The target is toxin CptA from Pseudidiomarina.

Target sequence: MWQLVVCPWPWLRQPNQLWGIDTHQGRWVQLTDFDQLTWQVHPLSWVTPWGALVMLERAGQPRRWLWLPRSWLGDGQYRRLARWLLRWRQYGRLRISG

Starting minibinder: DLFRIALRLVRAYNEALRAGSDISAAEGTRLAARRLESVPGLSPRDRARVLRFVANAARAIERLRKSGGNDIDLIMIHPQ

Structure prediction before any mutation:
């Protein structure tokens, strides 16, 4: 009876999302989320021509992977994001100790 | 739609902060309310929804700036 759940299959349940991004310290917050938790972006994010896979960390929470398709962001936003992610990989603080 | 209106208002607040304005989240929300008064075709319920979103987002941006984030950027994901 999955119809009764109005089922949020991932691409049917992907709502509009707005993220606030501190580019200096690599901290992201989902502004559309009621909790508005701050996540640390891991430097080993993955950038492709079709999208970016961003790894988000927060103490006491499981690692979160966020897939950001280029088609959903639009070319302008995606290029800016990809450029930042590539710089973050190079210049981001090493957060993993041991 | 309502999300795009809300996004424009939140983006305007963030851009004012990036330009050096000293606007609190509460003041930013009040300015957004004034701008919403000029938008035709919005029900009072829809206006309240947009303003709640803007207030929540502005507070989050304000918190992020106070914790050391001076250059806050906004990314919208719209999977239509």
């Amino acid at each position: 009876m999955w119809q009764l759940v109005v089922c949020p299959w991932p691409w049917l349940r992907q709502p509009n999302q707005l993220w606030g991004i501190d580019t200096h310290q690599g901290r992201w917050v989902q502004l559309t989320d009621f909790d508005q938790l701050t996540w640390q972006v891991h430097p080993l994010s993955w950038v492709t021509p079709w999208g970016a896979l961003v790894m988000l960390e927060r103490a006491g929470q499981p690692r979160r992977w966020l897939w950001l398709p280029r088609s959903w962001l639009g070319d302008g936003q995606y290029r800016r994001l990809a450029r930042w992610l590539l710089r973050w990989r190079q210049y981001g603080r090493l957060r993993i100790s041991g | 739609d309502l999300f795009r209106i809300a996004l424009r208002l939140v983006r305007a607040y963030n851009e004012a902060l990036r330009a050096g304005s000293d606007i609190s989240a509460a003041e930013g929300t009040r300015l957004a309310a004034r701008r919403l008064e000029s938008v035709p075709g919005l029900s009072p319920r829809d206006r309240a929804r947009v303003l709640r979103f803007v207030a929540n987002a502005a507070r989050a941006i304000e918190r992020l700036r106070k914790s050391g984030g001076n250059d806050i950027d906004l990314i919208m994901i719209h999977p239509q």

All structures and binding outcomes here are computational predictions, and none has been measured.

Q: The starting binder has no reliable pose on the target, so its F53, in the third helix, has no assigned contacts. What does F to M at position 53 do?

A: The calculation is about indifferent, and the starting design remains the parent sequence. The pose is still uncertain, so no contacts can explain the result.

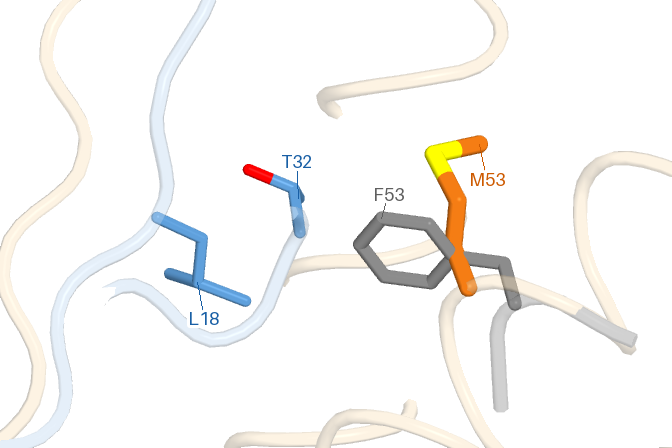
F to M at position 53, with the old side chain gray, the new one orange, and target L18 and T32 blue. Throughout, dashed lines are the polar contacts of just the one model drawn; the text goes by what most predictions agree on, which may be fewer bonds.

Q: What about combining A to Q at position 60 and I to R at position 61, in the third helix, with I to R at position 77, in the binder's strand? None has established contacts.

A: This design is computed to be unfavorable and is dropped. It too lacks a dependable pose. Trading hydrophobic side chains for charges may be costly, but no mutation can be singled out.

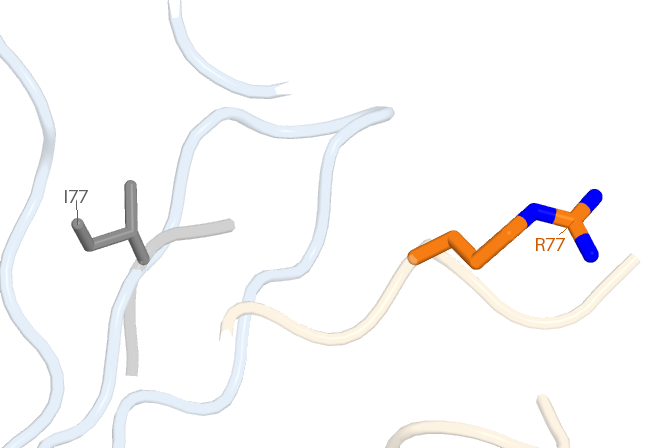
I to R at position 77, with the old binder laid onto the new pose and no target residue near enough to draw.

Q: How does I to T at position 77 fare alone, with the partners of this strand residue still undefined?

A: It is neither favored nor disfavored, and the parent sequence stays. The smaller, more polar threonine leaves the binder's placement unresolved.

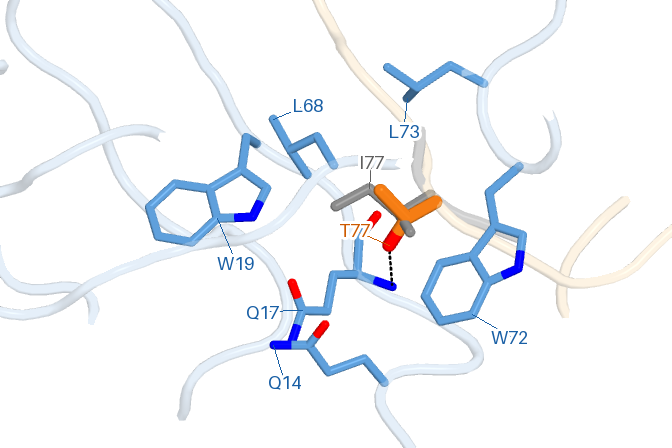
I to T at position 77, near target Q17, W19, L68 and W72.

Q: Binder N56, in the third helix, also has no defined partner. What follows from N to Q at position 56?

A: The calculation favors it, and this becomes the parent sequence. In the now credible pose, binder Q56 hydrogen-bonds to the backbone of target D33, rests against target Q36 and makes a backbone hydrogen bond to it. Glutamine's extra methylene probably gives the amide the reach it needs.

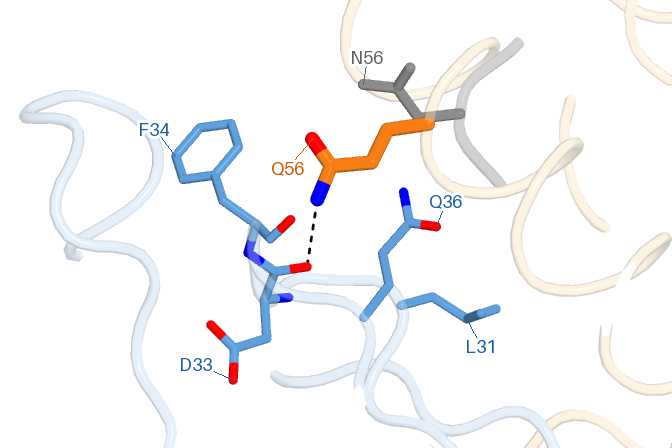
N to Q at position 56, near target L31, D33, F34 and Q36.

Q: On the same helix, binder R59 grazes target Q36. What happens with R to E at position 59?

A: The charge reversal is disfavored, so R59 stays. The pose becomes uncertain, which so faint a contact does not readily explain.

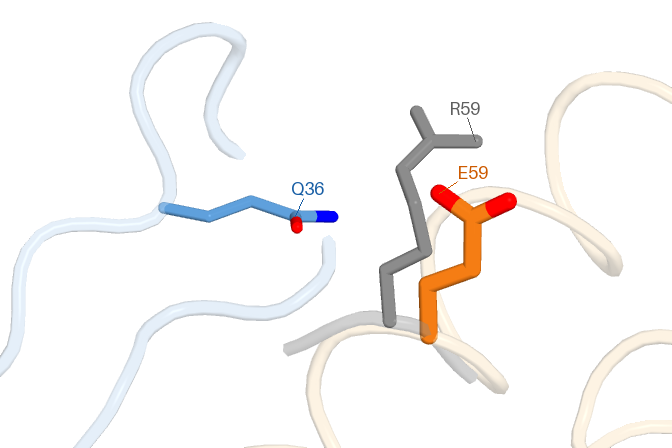
R to E at position 59, beside target Q36.

Q: Binder I77 pairs its backbone with target Q17 and nestles against target Q17, W19, L68 and W72. How about I to Y at position 77?

A: Tyrosine is computed to be unfavorable and is not kept. No trustworthy pose remains, perhaps because the ring is too bulky for this largely hydrophobic patch.

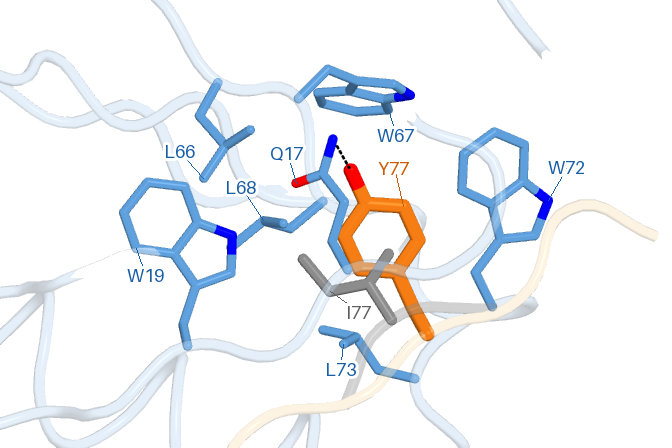
I to Y at position 77, near target Q17, W19, L68 and W72.

Q: What if I to K at position 75, I to F at position 77 and P to F at position 79 come together? Binder I75 pairs with the backbone of target W19 and contacts target I21 and L81. Binder I77 occupies the patch just described, and loop residue P79 meets target P15 and W72.

A: The calculation strongly disfavors the set, which is discarded. The binder loses its defined placement. A charge among hydrophobic residues and crowding by two rings are both plausible causes.

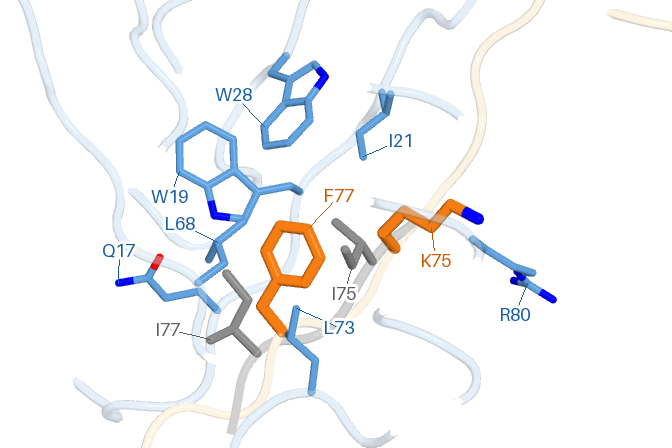
I to K at position 75 and I to F at position 77, near target Q17, W19, I21 and L68.

Q: Binder R49, in the third helix, has no consistent target contact. Does R to W at position 49 matter?

A: Yes, it is disfavored, and arginine stays. The pose turns unreliable, for reasons the contacts do not reveal.

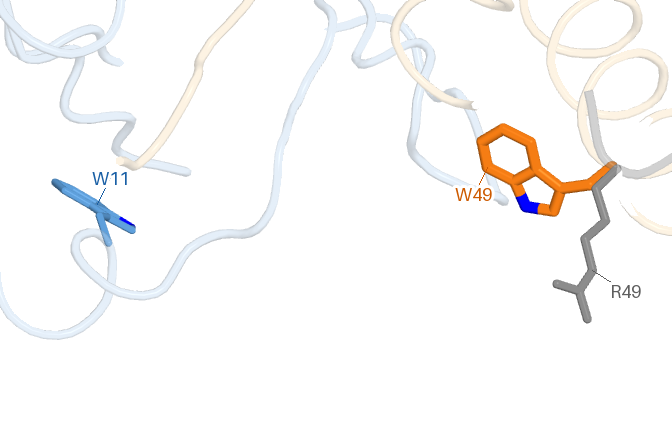
R to W at position 49, beside target W11.

Q: What comes of L to V at position 74, M to Q at position 76 and Q to E at position 80? In the binder's strand, L74 brushes target L18, W19, G20 and L31, while M76 skims target Q17, L18, W72, L73 and Q77. The binder's terminal Q80 just reaches target W72.

A: The combination is computed to be unfavorable and is left behind. With no clear pose, one can only suspect that a less hydrophobic strand sits less well.

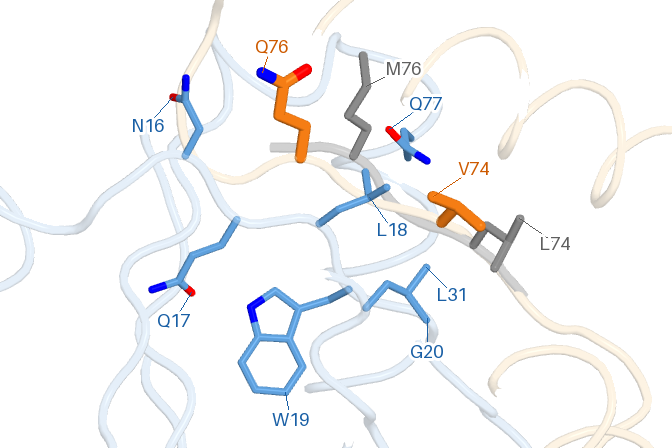
L to V at position 74 and M to Q at position 76, near target L18, W19, L31 and Q77.

Q: Binder G68, late in the third helix, lightly touches target D22 and Q25. What is the effect of G to H at position 68?

A: It is heavily disfavored by the calculation, so glycine stays. No convincing pose emerges. The site may lack room for a side chain, or need a backbone shape that glycine adopts easily.

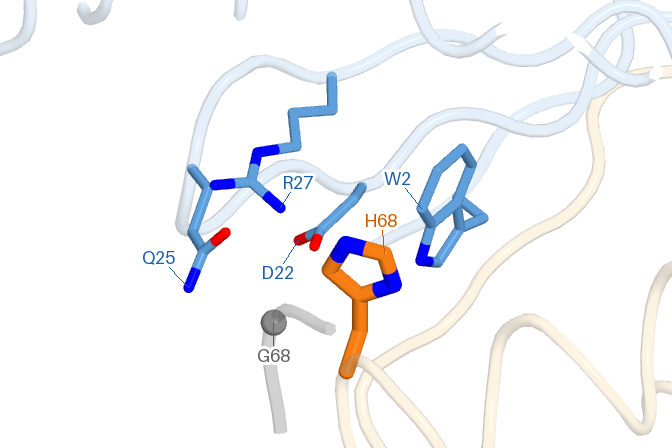
G to H at position 68, near target D22, Q25 and R27.

Q: And G to N at position 68, joined by V to L at position 10 and H to F at position 78? Besides the glycine's light contacts, binder V10 in the first helix grazes target L18, and binder loop residue H78 hydrogen-bonds to target N16.

A: The calculation disfavors this design, and the parent sequence is unchanged. The pose is uncertain. Losing glycine may again contribute, though the mutations' effects cannot be separated.

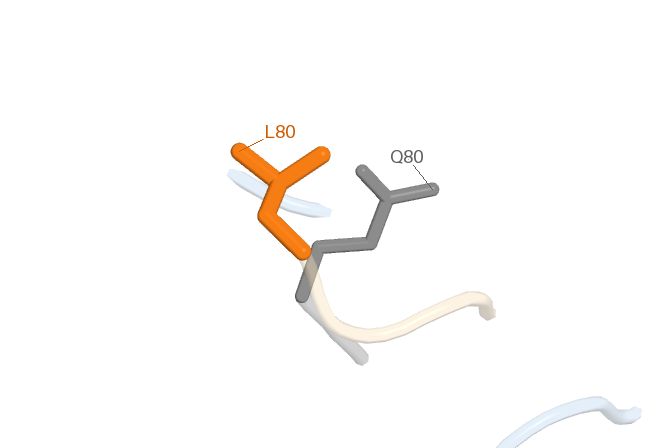
Q to L at position 80, with no target residue near enough to draw.

Q: Binder Q80, at the end of the chain, has only a glancing contact with target W72. What does Q to L at position 80 do on its own, in a design made just before the one above and from the same parent sequence?

A: It is computed to be unfavorable, and Q80 is retained. The placement becomes doubtful, and the slight original contact offers no explanation.

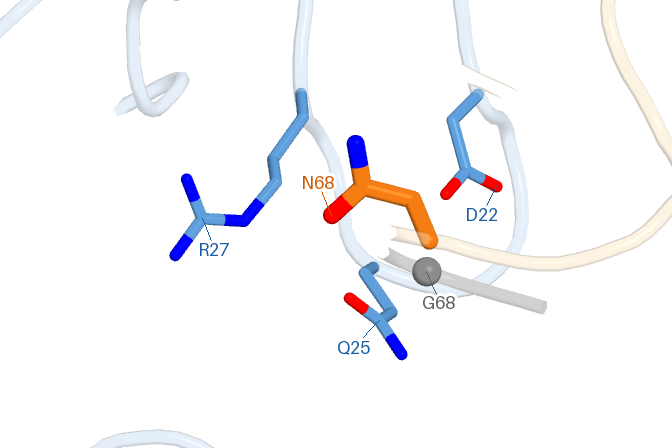
G to N at position 68, from the preceding question, near target D22, Q25 and R27.

Q: In the first helix, binder F3 lies against target N16. How does F to N at position 3 turn out?

A: Asparagine is disfavored and is not carried forward. The binder has no settled pose, possibly because a small polar group cannot replace the ring's broad packing surface.

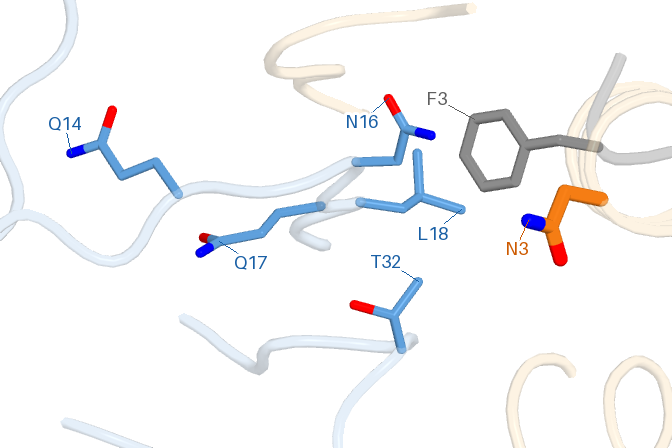
F to N at position 3, near target N16, Q17 and L18.

Q: What about I to Q at position 75, where the binder pairs with target W19 and leans on target I21 and L81?

A: It is computed to be highly unfavorable and is set aside. The pose is no longer dependable. A polar amide probably suits these hydrophobic neighbors poorly, consistent with the earlier design containing lysine here.

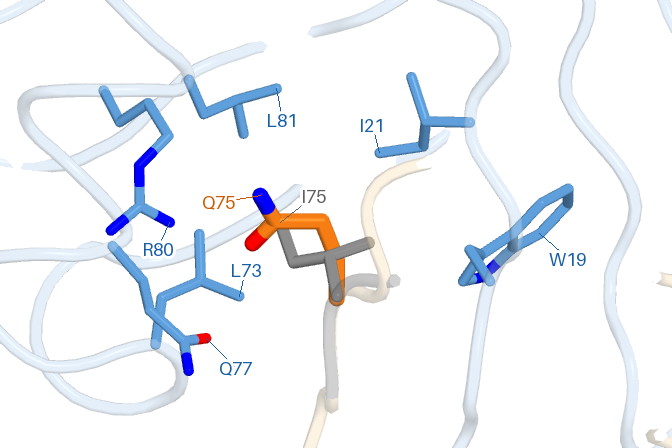
I to Q at position 75, near target W19, I21 and L81.

Q: Suppose the binder's ring beside target N16 gives way to a branched hydrophobic group. What does F to I at position 3 yield?

A: The calculation disfavors it, leaving F3 in place. Again no reliable pose appears. Together with the asparagine result, this suggests that the ring's size or flatness matters beyond hydrophobicity.

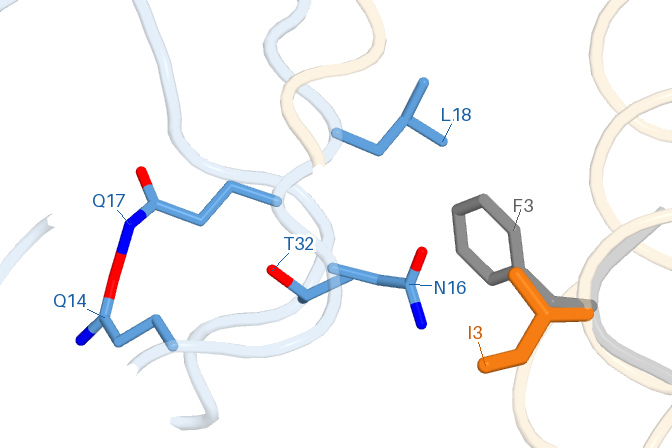
F to I at position 3, near target N16, Q17 and L18.

Q: How does I to L at position 75 compare, given the isoleucine's backbone bond to target W19 and its contacts with target I21 and L81?

A: Leucine is strongly favored by the calculation and joins Q56 in the parent sequence. Binder L75 keeps the W19 pairing and I21 contact, and now meets target W28, L73 and Q77 instead of L81. Its different branching probably fits this hollow better. The gain comes even though binder Q56 loses its bond to target D33 and its packing against target Q36, and binder L64 leaves target R27.

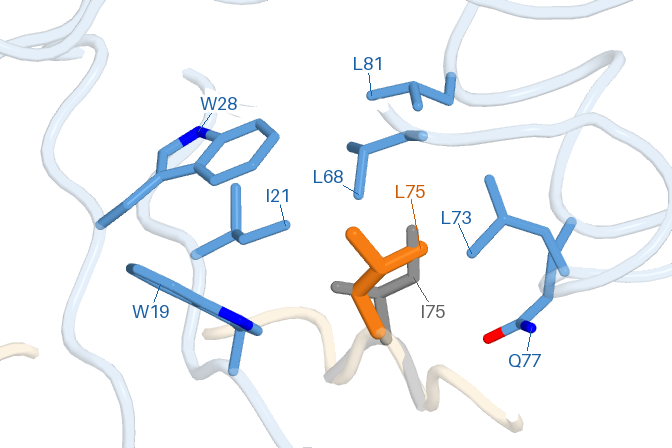
I to L at position 75, near target W19, I21, W28, L73 and Q77.

Q: What results from D to N at position 71, M to A at position 76 and I to V at position 77? Binder loop residue D71 brushes target I21, and binder M76 makes a backbone hydrogen bond to target Q77. Binder I77 pairs with target Q17 and contacts target Q17, W19, L68, W72 and L73.

A: The trio is computed to be favorable and enters the parent sequence. Binder N71 and A76 preserve the earlier contacts, and V77 keeps all but target W19. Binder F3 gains packing against target Q17 and L18, while binder H78 loses its bond to target N16. Smaller strand side chains may let the binder settle closer, but no single mutation can take the credit.

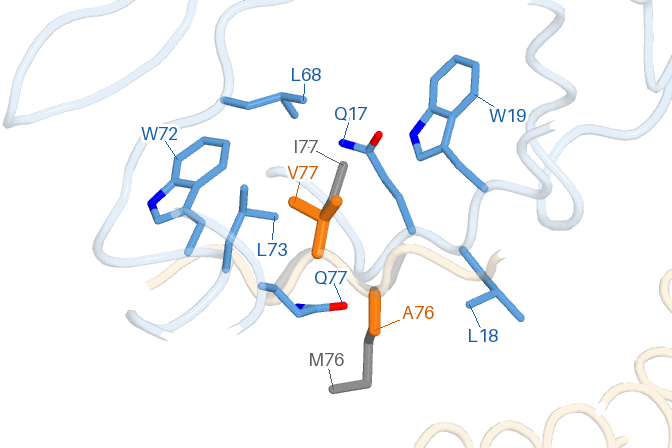
M to A at position 76 and I to V at position 77, near target Q17, L68, W72, L73 and Q77.

The best design overall carries Q56, N71, L75, A76 and V77. It is strongly favored over the start, and its interface is predicted with confidence.

Final sequence: DLFRIALRLVRAYNEALRAGSDISAAEGTRLAARRLESVPGLSPRDRARVLRFVAQAARAIERLRKSGGNNIDLLAVHPQ

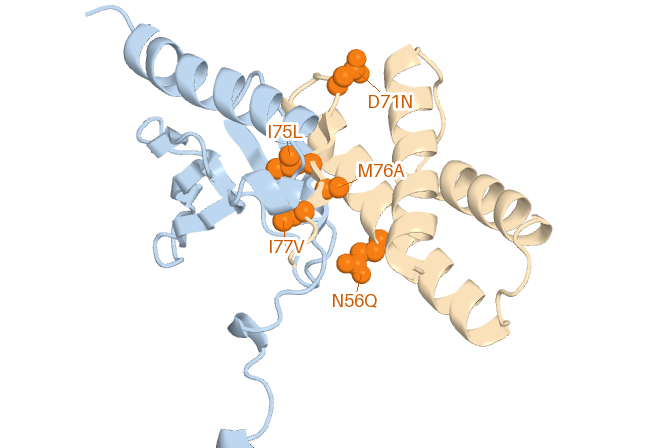
The final complex, with the target pale blue, the binder pale orange and side chains that differ from the start as orange spheres.

Against CptA, the predictions favor a binder strand whose positions 73, 75 and 77 pair with the backbones of target I21, W19 and Q17. Position 75 does best with leucine, and position 77 accommodates a compact hydrophobic residue such as valine or isoleucine. Just beyond, binder H78 bonds to the backbone of target W72, and binder P79 rests against target Q14, P15 and W72.

On the helices, the calculation prefers phenylalanine at position 3, against target N16 to L18, and glutamine at position 56, which again reaches target D33 and Q36 in the final model. Hydrophobic binder residues L7, V10, F53, A57 and I61 cover target L18 and L31, while binder R63 and N70 hydrogen-bond to target Q36 and D22, respectively.

The predictions argue against a polar side chain at binder position 75, an aromatic ring at 77 and replacing glycine at 68. They also caution against treating binder R49, R59 and Q80 as free to change merely because they make little contact with the target.